Mutating a nanobody against the molybdopterin synthase sulfur carrier subunit

The target is the bacterial molybdopterin synthase sulfur carrier subunit: MPQVTVALPSLLAGIVGGARTLAIEADTLAGALGELVRRYPALKVHLFDESGAFRQHVLCFHNEESTRWLGSLDRPLAAGDAITIMQAVSGGA

The starting design is a nanobody of 122 residues: QVQLVETGGGLVQAGGSLRLSCAASGNTSNIITMGWYRQAPGKQRELVAAITRRGKTRYADSVQGRFTISRDNAKNAVYLQMNSLTPEDTAVYFCNAEELIDADDLIVRIYWGQGTQVTVSS

Backbone model:
Amino acid sequence: MPQVTVALPSLLAGIVGGARTLAIEADTLAGALGELVRRYPALKVHLFDESGAFRQHVLCFHNEESTRWLGSLDRPLAAGDAITIMQAVSGGA
Amino acid sequence: QVQLVETGGGLVQAGGSLRLSCAASGNTSNIITMGWYRQAPGKQRELVAAITRRGKTRYADSVQGRFTISRDNAKNAVYLQMNSLTPEDTAVYFCNAEELIDADDLIVRIYWGQGTQVTVSS
Repeated sequence: MPQVTVALPSLLAGIVGGARTLAIEADTLAGALGELVRRYPALKVHLFDESGAFRQHVLCFHNEESTRWLGSLDRPLAAGDAITIMQAVSGGA
Repeated sequence: QVQLVETGGGLVQAGGSLRLSCAASGNTSNIITMGWYRQAPGKQRELVAAITRRGKTRYADSVQGRFTISRDNAKNAVYLQMNSLTPEDTAVYFCNAEELIDADDLIVRIYWGQGTQVTVSS
């Protein structure tokens, strides 16, 4: 299984012992997110709503691509890929 | 802060073409993605096309091969060339931009334009 990195926003880093970047082995994006939650169960409520979708203010990128652009999360991973969790805020005038 | 202004919408016959433009103004140096979404009456807003700072593009399946997104980084503008239009393309089209405002804390600010109406008649 390829090894990828997962980057977390500072607000979530406390849940994983202060780490901002984690190494995870998984074959797909969905698998990596599942392994992340398996390792750190407290992340689940912060990343996903009750339906299993990302929370409204949580963004996830696979390399440069937002998961909102993808048809599914079963997208394959390659070694050295980056998964980045970000927080969204709305733009103001 | 960033402001987005869309132009180029209108009424067009099926088979026709339109070009939408979106200009970003303000502090645009950290915009990482721009794109177009659309919303037809009674439907959810959906991705049409997106483009990264480095020029990588993504299209909805329903527009692949007919629409082309492009970006002018010097003008901070994004364009959507829409060809072979059908009535199913009728919607309000919204420009979108995502700004990385804090690279250390991984915070993104999301901007939307006010939308421009595209109407394709049969």

Residues are numbered sequentially along each chain, not by an antibody scheme. All structures and binding effects here are computational predictions, with no experimental measurements behind them.

The nanobody meets the target in two areas. CDR3 runs alongside the target's C-terminal strand, where binder residues Leu106, Val108 and Ile110 form backbone hydrogen bonds with the target's Gln87, Val89 and Gly91. Nearby, binder Glu98 pairs with target Arg68. In the second area, CDR1, CDR2 and framework Leu47 surround the target's Trp69, while polar CDR2 side chains reach its acidic Glu64 and Glu65. Each trial mutates the best design so far, called the template, and is compared with it.

1. T52L changes a CDR2 threonine that hydrogen-bonds to the target's Glu64 and lies against Trp69. Predicted affinity is lower, so the template stays. Leucine still touches Trp69 but has no hydroxyl to offer Glu64, and the binder's Arg54 also loses its packing with that glutamate. A purely hydrophobic side chain probably suits this acidic neighbor poorly.

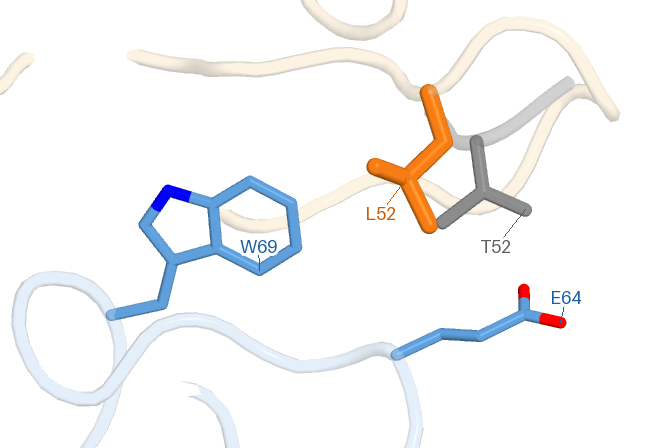
T52L beside target Glu64 and Trp69, with the old side chain in gray, the new one in orange and target residues in blue. In every panel, a dashed line is a polar contact in that particular model; the text counts only contacts that most of the models share.

2. I110W replaces a CDR3 isoleucine that rests against the target's Leu59 and Ala88 and bonds through its backbone to Val89 and Gly91. Computed binding goes down sharply, and the mutation is dropped. Tryptophan keeps all these contacts, though binder Thr52 loses its hydrogen bond to target Glu64. The large ring may shift how the nanobody sits, but the local contacts do not explain so large a loss.

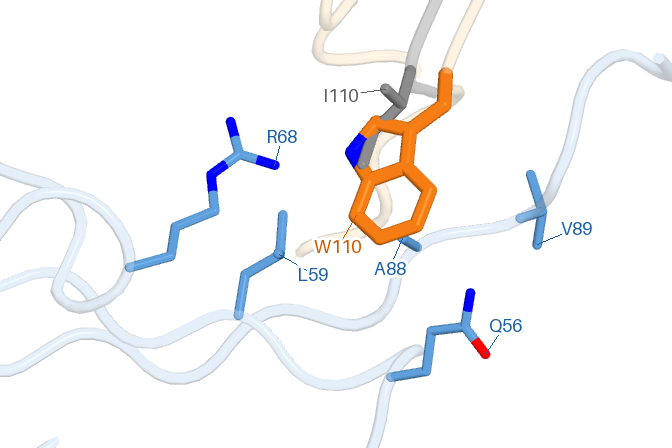
I110W with target Gln56, Leu59, Arg68, Ala88 and Val89.

3. R109H alters the CDR3 arginine lying along the target's Val89, Ser90 and Gly91. The design ranks worse and is set aside. Histidine reaches Val89 and Gly91 but not Ser90, while binder Tyr111 gains a contact with target Gly92. No salt bridge is lost, so the cause may be an awkward fit of the rigid ring against the strand.

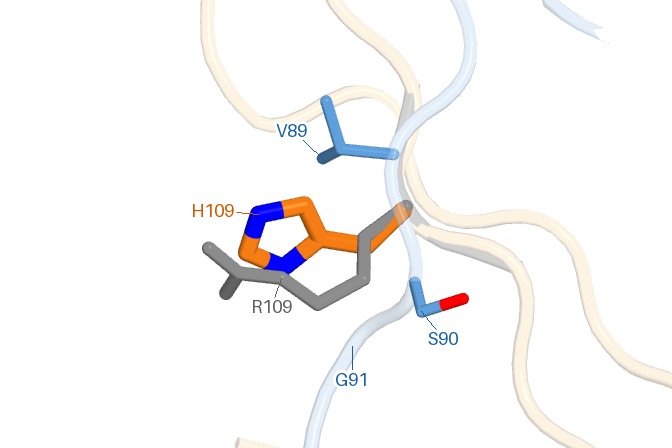
R109H with target Val89, Ser90 and Gly91.

4. T52S/V108A/R109A shortens three side chains. In the template, Thr52 bonds to target Glu64, Val108 contacts target Leu59 and Met86, and Arg109 follows the target from Val89 to Gly91. The combination is predicted to improve binding and becomes the template. Ser52 preserves the Glu64 bond, Ala108 gives up Leu59 but keeps Met86 and its backbone bonds, and Ala109 only grazes the target. Binder Ile32 now reaches target Met86, and binder Asp105 adds a backbone bond to target Ser10. Smaller side chains may let the loops settle closer, though no single mutation can take the credit.

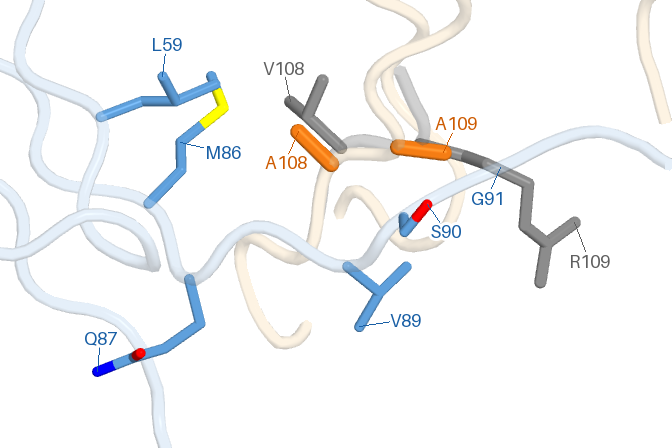
V108A/R109A with target Leu59, Met86, Gln87, Val89, Ser90 and Gly91.

5. L106Y changes the CDR3 leucine nestled among the target's Ala7, Leu8, Pro9, Thr84 and Met86. Predicted affinity is essentially unchanged, and the leucine stays. Tyrosine touches the same residues and retains the backbone bond to target Gln87. This largely nonpolar patch seems to have room for an aromatic ring without rewarding it.

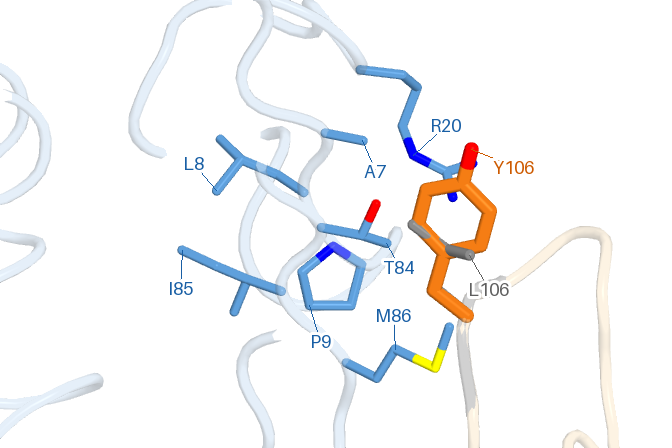
L106Y with target Ala7, Leu8, Pro9, Arg20, Thr84, Ile85 and Met86.

6. R58L replaces a CDR2 arginine that forms a salt bridge with the target's Glu65, leans on Trp69 and sits near the like-charged Arg75. The result ranks far worse, so Arg58 remains. Leucine keeps only the Trp69 contact, and binder Ser52 loses its hold on target Glu64 as well. The attraction to Glu65 apparently outweighs any repulsion from Arg75 and may help position CDR2.

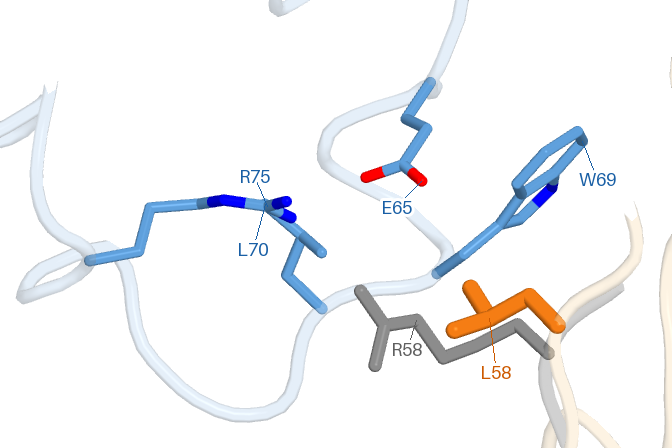
R58L with target Glu65, Trp69, Leu70 and Arg75.

7. I107S mutates a CDR3 isoleucine that only brushes the target's Gln87 and Val89. Computed binding holds about level, leaving the template as it is. Serine touches Val89, and binder Glu98 gains a hydrogen bond to target Ser66. Meanwhile, binder Ile110 loses both backbone bonds and Asp105 its packing with target Ser10. These shifts may offset one another, and the side chain at 107 probably contributes little.

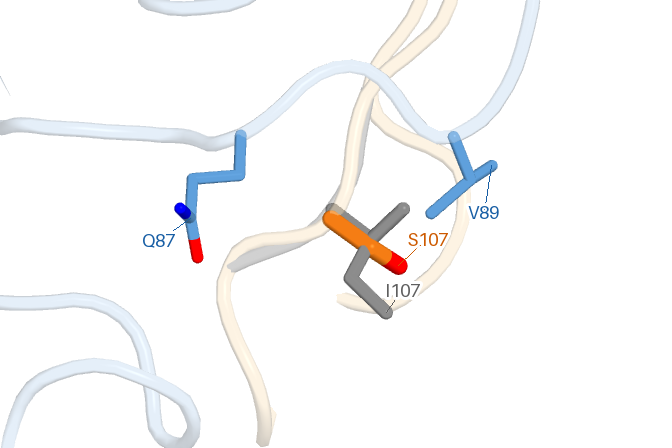
I107S with target Gln87 and Val89.

8. T33D/S52R/D105Y touches all three CDRs. Beforehand, Thr33 lies against target Trp69, Ser52 bonds to target Glu64, and Asp105 bonds to target Ser10 through both side chain and backbone. Predicted affinity is much lower, and none of the three is kept. Asp33 still meets Trp69, Arg52 bonds to the backbone of Glu64, and Tyr105 lacks the side-chain bond to Ser10. Binder Ile32 separates from target Phe61 and Met86, and Arg54 loses its packing with Glu64. Added charge and bulk around Trp69 could be responsible, but the mutations cannot be judged separately.

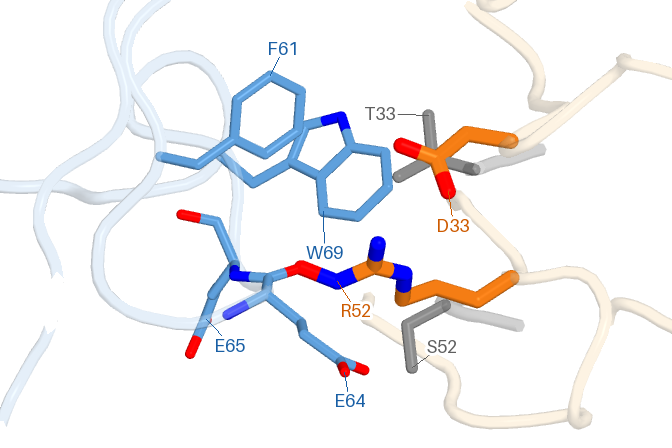
T33D/S52R with target Phe61, Glu64, Glu65 and Trp69.

9. L106H returns to the leucine in the patch formed by target Ala7, Leu8, Pro9, Thr84 and Met86. It is predicted to impair binding and is discarded. Histidine adds hydrogen bonds to the backbone of target Leu8 and Ile85 but loses Thr84. The contact between binder Ile32 and target Met86 disappears, as does the Arg58 salt bridge. Since tyrosine is tolerated, polarity is a likelier problem than size: new hydrogen bonds need not repay the cost of stripping water from a polar ring.

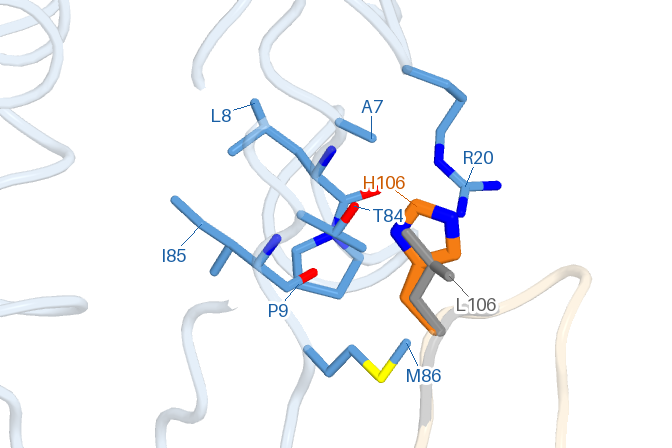
L106H with target Ala7, Leu8, Pro9, Arg20, Thr84, Ile85 and Met86.

10. R58M revisits the arginine that pairs with target Glu65 and touches Trp69. Computed binding goes down, and the template is retained. Methionine keeps Trp69 but cannot form the salt bridge. Binder Ser52 again lets go of target Glu64, and Ala108 loses target Met86. Together with the leucine result, this suggests that a flexible hydrophobic chain cannot stand in for the positive charge.

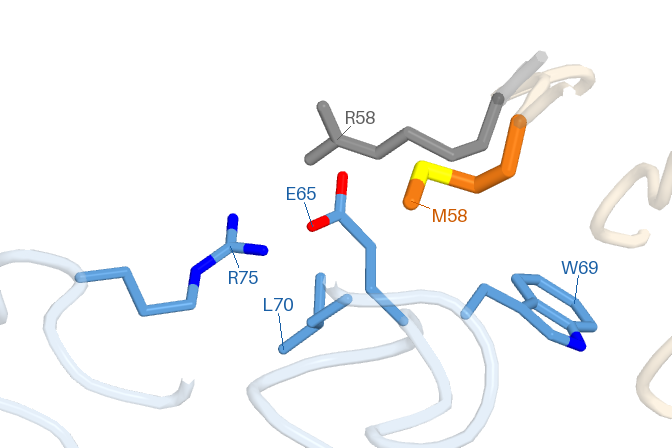
R58M with target Glu65, Trp69, Leu70 and Arg75.

11. D105Q replaces the CDR3 aspartate whose side chain and backbone both bond to the target's Ser10. The design ranks about the same, so Asp105 stays. Glutamine keeps the backbone bond and the packing but not the side-chain bond, which implies that neither that bond nor the negative charge matters much.

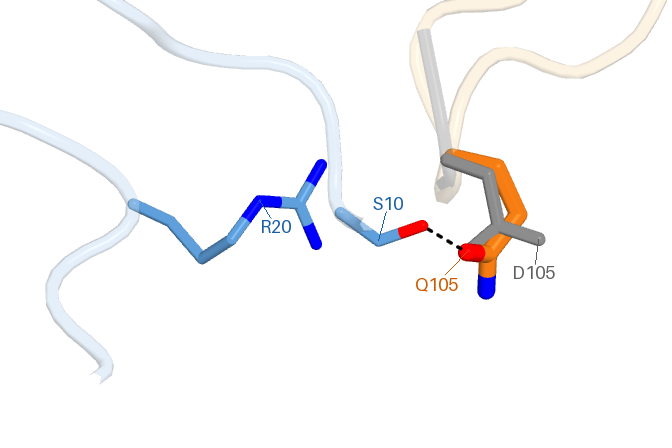
D105Q with target Ser10 and Arg20.

12. I32L exchanges a CDR1 isoleucine, in contact with the target's Phe61 and Met86, for its isomer. Predicted affinity is higher, and Leu32 joins the template. Its partners are the same, so the contacts alone do not explain the gain. Leucine branches one carbon farther from the backbone and may fit this hydrophobic surface more comfortably.

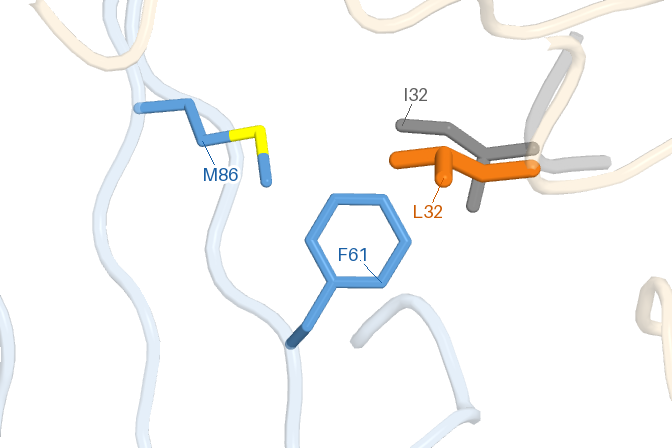
I32L with target Phe61 and Met86.

13. D105I/A108T/I110V makes three changes along CDR3. In the template, Asp105 bonds to target Ser10, Ala108 touches target Met86, and Ile110 contacts target Leu59, Arg68 and Ala88 while pairing with the strand. Computed binding goes down steeply, and the set is dropped. Ile105 makes no hydrogen bonds to Ser10, and Val110 retains only Leu59, losing both backbone bonds. Thr108 gains target Leu59 and Ile107 gains target Val89. Loosening both ends of this segment may be the cause, although no one mutation is isolated.

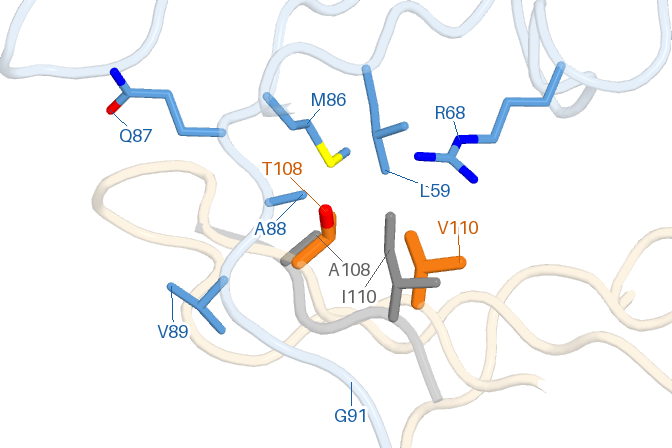
A108T/I110V with target Leu59, Arg68, Met86, Gln87, Ala88, Val89 and Gly91.

14. L100Q changes a CDR3 leucine that sits against the target's Met86. This design ranks worse, so the leucine is kept. Glutamine still reaches Met86, but its polar amide is probably a poorer partner for methionine than a hydrocarbon side chain is.

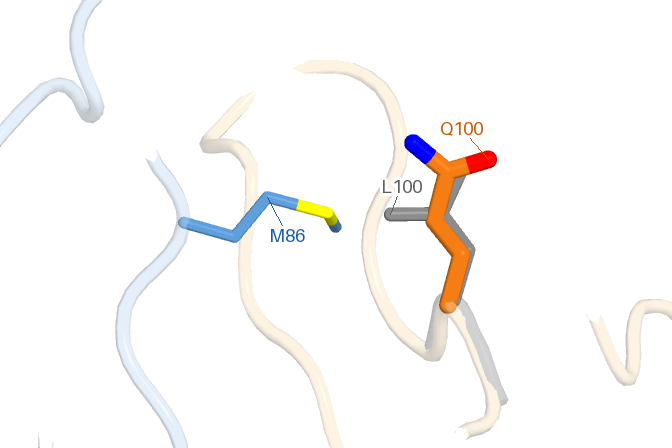
L100Q with target Met86.

15. E98V replaces the CDR3 glutamate that forms a salt bridge with the target's Arg68 and touches Leu59. The mutation is predicted to improve binding and enters the template. Valine makes only faint contact with target Leu59 and Phe61, and the salt bridge is gone. Binder Ile107 gains target Val89, while Leu32 loses Phe61 and Ile110 loses Arg68. The contacts offer no clear explanation, but holding a charge beside hydrophobic residues may have cost more than the bridge returned.

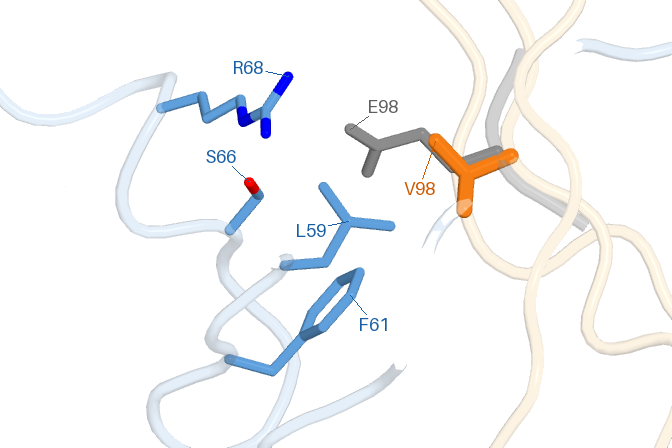
E98V with target Leu59, Phe61, Ser66 and Arg68.

16. D105N swaps the aspartate bonded to target Ser10 for its neutral amide. Computed binding shows no real change, and the template stands. Asparagine reproduces both hydrogen bonds and the packing. As with glutamine, the charge appears dispensable.

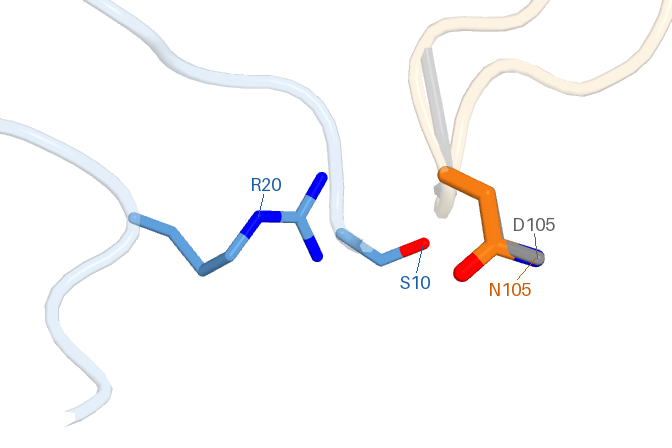
D105N with target Ser10 and Arg20.

The best design overall comes from trial 15 and carries I32L/T52S/E98V/V108A/R109A. It ranks far better than the starting design, and its interface is predicted with confidence.

Its sequence is: QVQLVETGGGLVQAGGSLRLSCAASGNTSNILTMGWYRQAPGKQRELVAAISRRGKTRYADSVQGRFTISRDNAKNAVYLQMNSLTPEDTAVYFCNAVELIDADDLIAAIYWGQGTQVTVSS

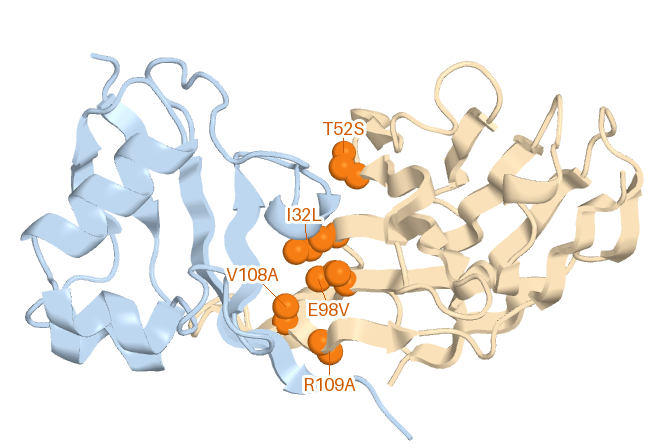
The final complex, with the target in pale blue, the binder in pale orange and side chains that differ from the start as orange spheres.

Against this target, the predictions favor a CDR3 that pairs its backbone with the stretch from Gln87 to Gly91 and covers the neighboring hydrophobic surface. That means leucine at binder positions 32 and 100 beside target Met86, leucine or tyrosine at 106, and isoleucine at 110 against target Leu59 and Ala88. Valine is preferred to glutamate at 98. Alanines suit 108 and 109, though they are tested only together with Ser52. Position 107 tolerates serine, and 105 accepts aspartate, asparagine or glutamine.

Around the target's Trp69, the predictions favor a small hydroxyl side chain at binder position 52 for Glu64 and an arginine at 58 for Glu65. They disfavor leucine at 52, uncharged hydrophobic residues at 58, glutamine at 100, histidine at 106 or 109, and tryptophan at 110. Salt bridges need judging individually, since the one to Glu65 appears valuable while the one to Arg68 can be given up.